Substitutions in a minibinder against a polyhydroxyalkanoic acid system protein

Our target is a polyhydroxyalkanoic acid system protein from a Planctomycetota bacterium, possibly a single domain of it.

Target sequence: MAKVPLDGLRIEVPHAASSAEVAGRLEAFAQDMAQNKFREWGVSIVRHGETHLQLAGRRDGTHFDAEVRAEDRRAVVSLTGSIELSRLKLTLAGGVQGVRRRVEDELAATLREHLA

Starting binder: SSSRRRPKTRREVEYEAAINAILLQSPNSPEEKLAFLRAYYRLLRSYVRYLRSRGRRPSPHILAGMREARRLIRELERRR

Here is the predicted structure of the unmutated complex.
Amino acid sequence: MAKVPLDGLRIEVPHAASSAEVAGRLEAFAQDMAQNKFREWGVSIVRHGETHLQLAGRRDGTHFDAEVRAEDRRAVVSLTGSIELSRLKLTLAGGVQGVRRRVEDELAATLREHLA
Amino acid sequence: SSSRRRPKTRREVEYEAAINAILLQSPNSPEEKLAFLRAYYRLLRSYVRYLRSRGRRPSPHILAGMREARRLIRELERRR
Repeated sequence: MAKVPLDGLRIEVPHAASSAEVAGRLEAFAQDMAQNKFREWGVSIVRHGETHLQLAGRRDGTHFDAEVRAEDRRAVVSLTGSIELSRLKLTLAGGVQGVRRRVEDELAATLREHLA
Repeated sequence: SSSRRRPKTRREVEYEAAINAILLQSPNSPEEKLAFLRAYYRLLRSYVRYLRSRGRRPSPHILAGMREARRLIRELERRR
């Protein structure tokens, strides 16, 4: 098994709503994911004021923390944590940078879909 | 990772989702591993051809994964 750090991954996605509305949409989406697709991850969701979310989850050797900030014109997500995967999969994903790029791209695509 | 990157098209998102979904498989035999690697390589090759047909450059991690899959396929074929 190998571990890939998530630290330093940062996604910025534009939005055209209010910051509070965006944070509410993302909180509702996170709650839905936490209760369904990601129910085994024990996801915690904490809202700080109207525009800021903190998420955390863990499953097996993988864990993450995500800070979500709904700014005036964009949503910003910053990640920390670590992904555990087999060395074969690490190689096929294109190494550490490949895994980090895949996480970044999937997160960005997901956010764009929900903030469109 | 920069906010200045061009958003992926729907087709690109679909390709990358399919590629990532293959990586979730857990082959249990040399035959299954070879079939897994061939499917992965074939999908990456299709994606690279699509990107190039659109005048886009494949990401380095896609090309690296394609090279590693090809190397591993050749290695397994030599052992047969």

Every structure and change in binding here is a computational prediction, unconfirmed by measurement.

We begin with Tyr40Arg, in the binder's second helix. The tyrosine rests against target Leu92 and hydrogen bonds to that residue's backbone and to target Arg102. Computed binding goes down sharply. The variant has no reliable placement, perhaps because it loses the ring's packing and brings positive charge toward Arg102.

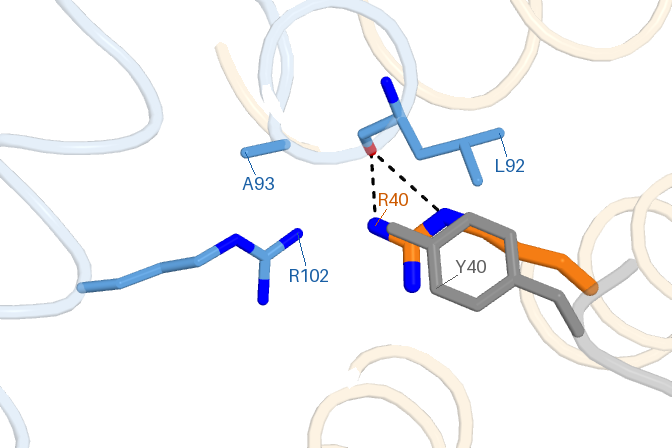
Tyr40Arg near target Leu92, Ala93 and Arg102, with the old side chain gray, the new one orange and target residues blue. Only one of the repeated predictions is pictured each time, with dashes for its possible hydrogen bonds; the discussion ignores those that don't recur across predictions.

Trial two combines Glu16Leu, Glu68Gln and Ala69Ile. Glu16, in the first helix, lies near the similarly charged target Asp105. In the third helix, Glu68 touches target Thr91 and Ala69 grazes Leu92. The variant is predicted to bind far worse. Its position is uncertain, and we cannot separate the three effects.

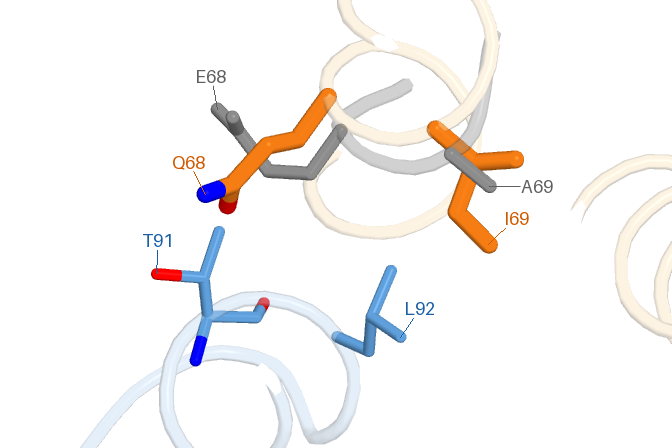
Glu68Gln and Ala69Ile, overlaid on the earlier pose, with target Thr91 and Leu92.

Next is Arg5Gln, in the binder's opening loop, where arginine leans on target Arg101 despite their shared charge. The modelled interaction gets weaker. Glutamine finds no lasting contact, so the long side chain's reach may be worth more than the repulsion costs.

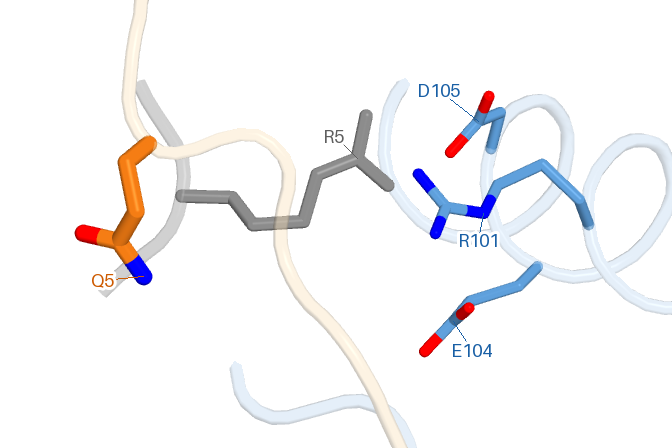
Arg5Gln with target Arg101, Glu104 and Asp105.

Trial four makes Ser1Tyr, Tyr40Asn and Glu68Leu. The terminal serine brushes target Arg10 and Glu104, while Tyr40 engages target Leu92 and Arg102, and Glu68 meets Thr91. Predicted affinity is much lower. No dependable complex emerges. Asparagine may be too short to replace tyrosine, though it is not tested alone.

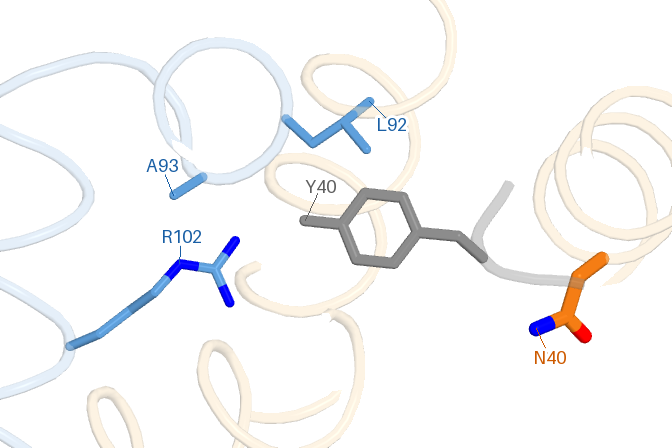
Tyr40Asn, overlaid on the earlier pose, with target Leu92, Ala93 and Arg102.

Now take Glu68Leu by itself, replacing the glutamate against target Thr91. Computed binding is about unchanged, and the starting design remains the incumbent, our best so far. Leucine touches both Thr91 and Leu92, but binder Lys8, Leu23 and His61 lose some packing, possibly cancelling the gain. The previous loss therefore probably involves position 1 or 40.

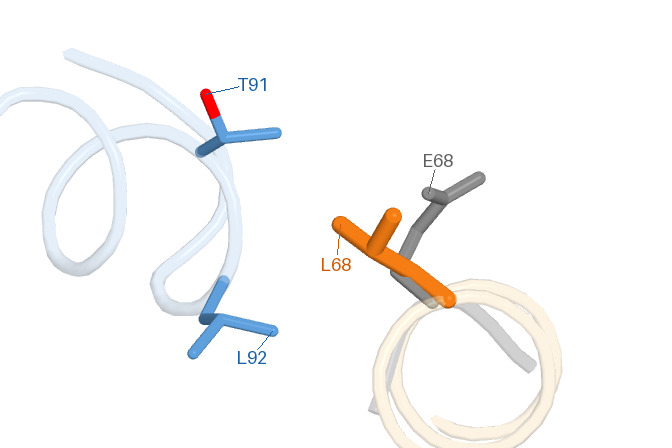
Glu68Leu with target Thr91 and Leu92, the old binder overlaid on the new pose.

Trial six brings Ser3Glu, Leu24Arg and Tyr40Trp. Ser3, in the opening loop, skims target Glu12, and Leu24, in the first helix, skims target Lys89. Tyr40 sits on Leu92. The combination badly underperforms in silico. With no trustworthy placement, we can only suggest causes: two substitutions bring like charges together, and tryptophan lacks tyrosine's hydroxyl.

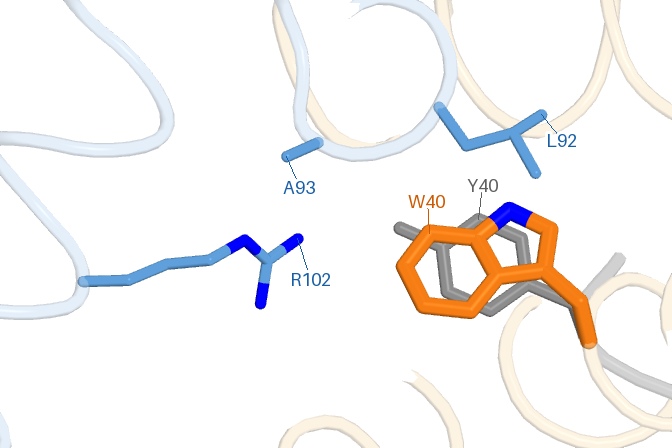
Tyr40Trp with target Leu92, Ala93 and Arg102.

Trial seven changes the first helix with Ile19Val, Leu23Asp and Leu24Pro. Ile19 and Leu24 lightly touch target Arg102 and Lys89, respectively. Leu23 lies against target Leu92 and makes a backbone hydrogen bond with Lys89. The modelled interaction gets much weaker. The binder's position is unresolved. Aspartate is ill suited to a hydrophobic contact and proline can distort a helix, so either could contribute.

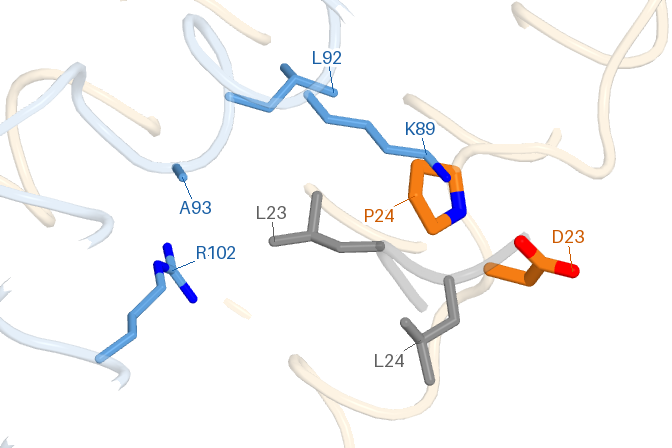
Leu23Asp and Leu24Pro, overlaid on the earlier pose, with target Lys89, Leu92, Ala93 and Arg102.

Then come Glu16Asn, Leu23Asn and Ala69Arg, replacing the acid near target Asp105, the leucine against target Leu92 and the alanine just reaching it. Computed binding goes down steeply. No convincing arrangement appears. Polar groups around Leu92 are a plausible cause, but none is isolated.

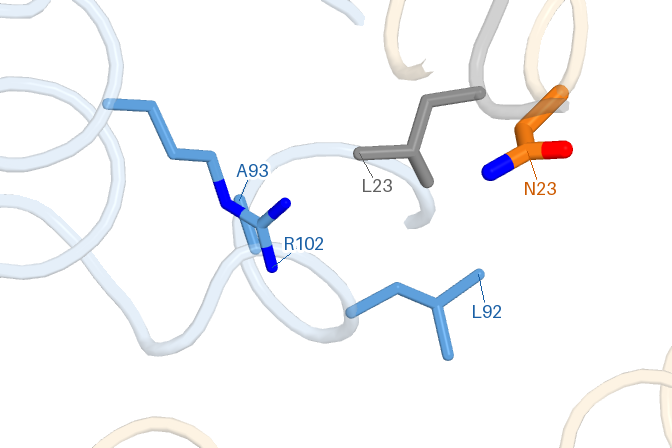
Leu23Asn, overlaid on the earlier pose, with target Leu92, Ala93 and Arg102.

Trial nine joins Pro7Asp, Leu23Tyr and His61Ala. The loop proline grazes target Arg112, Leu23 meets target Lys89 and Leu92, and His61, in the third helix, nestles against target Gly98, Arg101 and Arg102. This variant is predicted to bind much worse. It too lacks a reliable placement. Tyrosine might crowd its site, or alanine leave a gap.

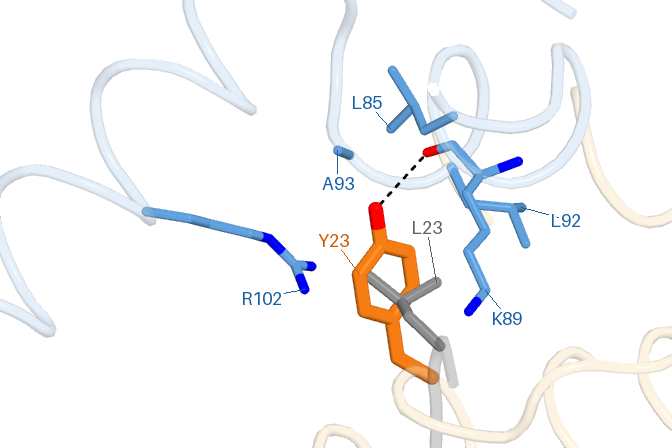
Leu23Tyr with target Leu85, Lys89, Leu92, Ala93 and Arg102.

Here is Glu16Leu alone, removing the acid beside target Asp105. It far outperforms the starting design in silico and becomes the incumbent. Leucine makes no persistent contact, so relief of repulsion is a possible explanation in this setting. Trial two's loss now seems to involve its third-helix substitutions.

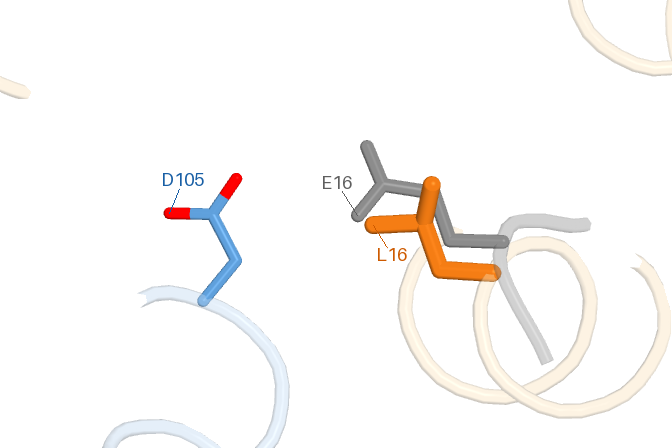
Glu16Leu beside target Asp105.

On that background we try Asn20Asp. This first-helix asparagine hydrogen bonds to target Arg102 and Glu106. Predicted affinity is far lower. Aspartate forms a salt bridge with Arg102 but also faces the negative Glu106, and binder His61 loses its packing against target Arg101. A neutral amide seems better suited to lie between opposite charges.

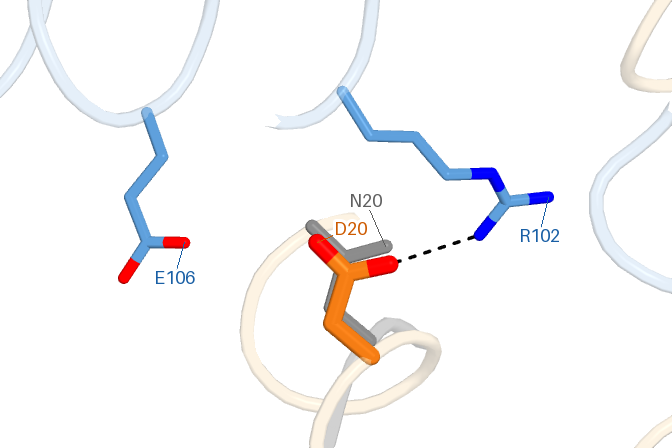
Asn20Asp with target Arg102 and Glu106.

Trial twelve is His61Asp, replacing the ring against target Gly98, Arg101 and Arg102. The modelled interaction gets far weaker. The binder sits differently, and aspartate holds no consistent contact. Despite its complementary charge, it may be too short to replace the ring's packing.

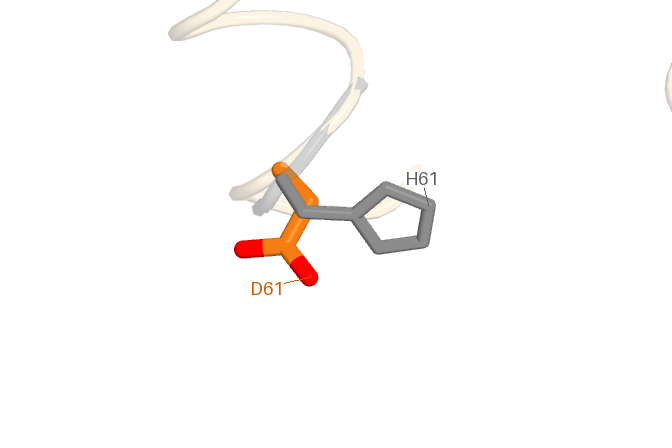
His61Asp, with the old binder overlaid on the new pose and no target residue close enough to draw.

We turn to Ala17Arg, at a first-helix position with no regular target contact. Computed binding goes up, and this variant, retaining Leu16, takes over as the incumbent. Arginine hydrogen bonds to target Thr110 and forms a salt bridge with target Glu113. Its length and charge apparently recruit an acidic patch beyond alanine's reach.

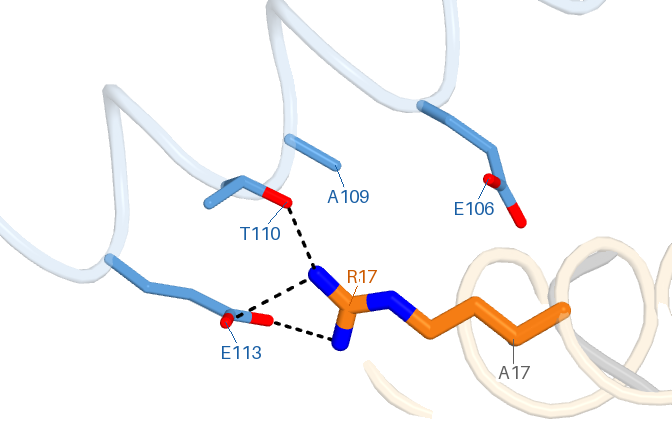
Ala17Arg with target Glu106, Ala109, Thr110 and Glu113.

Trial fourteen combines Leu16Glu, Ala64Lys and Glu68Ala. Leu16 just brushes target Glu106. In the third helix, Ala64 grazes target Gly94 and Glu68 rests on Thr91. Predicted affinity is higher, and all three enter the incumbent. Lys64 now lies against Gly94, while Ala68 only skims Thr91 and Leu92. Binder Arg17 gains a salt bridge to target Glu106 as Asn20 loses its hydrogen bond there, and a backbone bond to target Lys89 passes from Leu23 to Leu24.

The restored Glu16 again neighbors target Asp105. Its cost may be outweighed, or softened by the adjacent Arg17, but no single substitution can take credit.

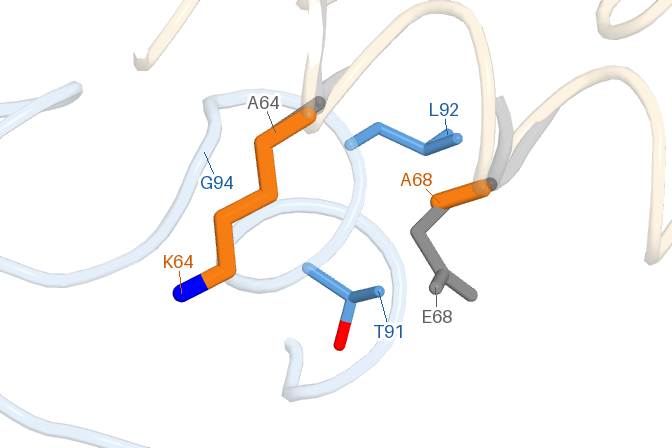
Glu68Ala and Ala64Lys with target Thr91, Leu92 and Gly94.

Next comes His61Glu, again replacing the histidine against target Gly98, Arg101 and Arg102. The variant is predicted to bind about as well, so the incumbent stays. Glutamate touches target Gln97 and Gly98 and forms a salt bridge with Arg101, which binder Ser59 now contacts too. However, binder Arg17 loses its bond to target Thr110, and Leu23 its contact with Ala93. Extra length may explain why glutamate is tolerated where aspartate was not, although the backgrounds differ.

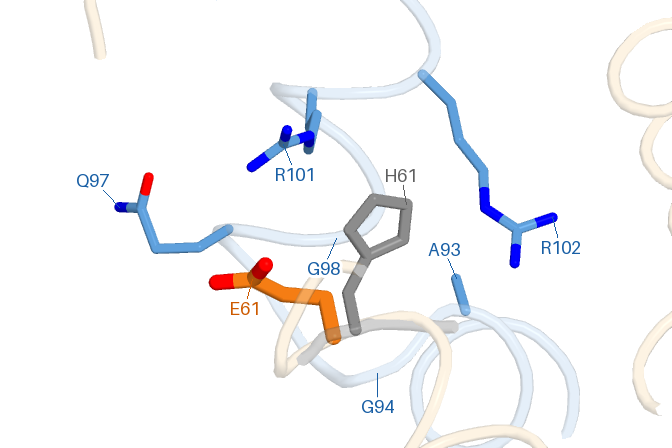
His61Glu with target Ala93, Gly94, Gln97, Gly98, Arg101 and Arg102.

Trial sixteen is Arg4Lys, in the opening loop. The arginine forms a salt bridge with target Glu12 while lying near target Arg74. Computed binding holds roughly level, and we keep the incumbent. Lysine makes no sustained contact, suggesting that the lost attraction and repulsion were small or balanced.

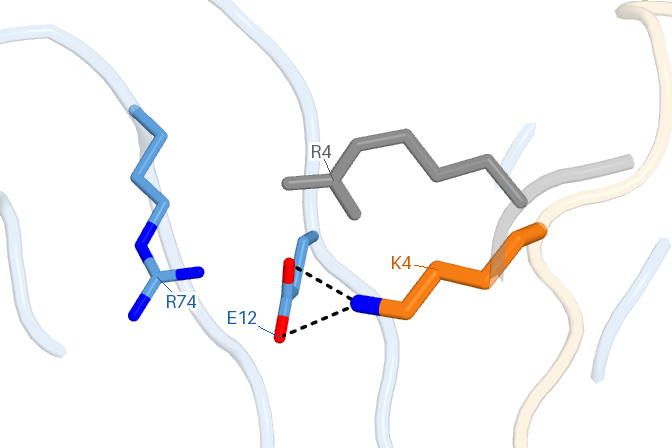
Arg4Lys with target Glu12 and Arg74.

The best design is thus that of trial fourteen, carrying Ala17Arg, Ala64Lys and Glu68Ala. Its interface is modelled with confidence, and it is predicted to bind far better than the start.

Final binder: SSSRRRPKTRREVEYERAINAILLQSPNSPEEKLAFLRAYYRLLRSYVRYLRSRGRRPSPHILKGMRAARRLIRELERRR

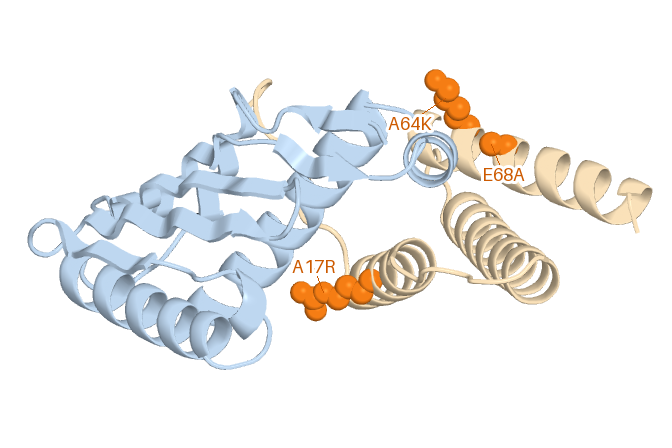
The final complex, target pale blue and binder pale orange, with side chains that differ from the start as orange spheres.

What does this target want? The predictions favor a hydrophobic cradle for its Leu92, built from binder Leu23, Phe36, Leu37 and Tyr40, with the tyrosine also supplying hydrogen bonds. Toward the target's acidic helix face they favor long, positive side chains: Arg17 for Glu106 and Glu113, and Arg5 and Lys8 for Asp105. Near target Arg101 and Arg102, they favor neutral Asn20 and histidine or glutamate at binder position 61. Lys64 with Ala68 is supported only as a group, while position 4 tolerates lysine.

The predictions discourage aspartate at binder positions 20 and 61, glutamine at 5, and replacing Tyr40 or Leu23, though Leu23 was only changed alongside other residues. An acid at position 16 deserves caution: removing it raises computed binding in the starting design, yet the best design has it back.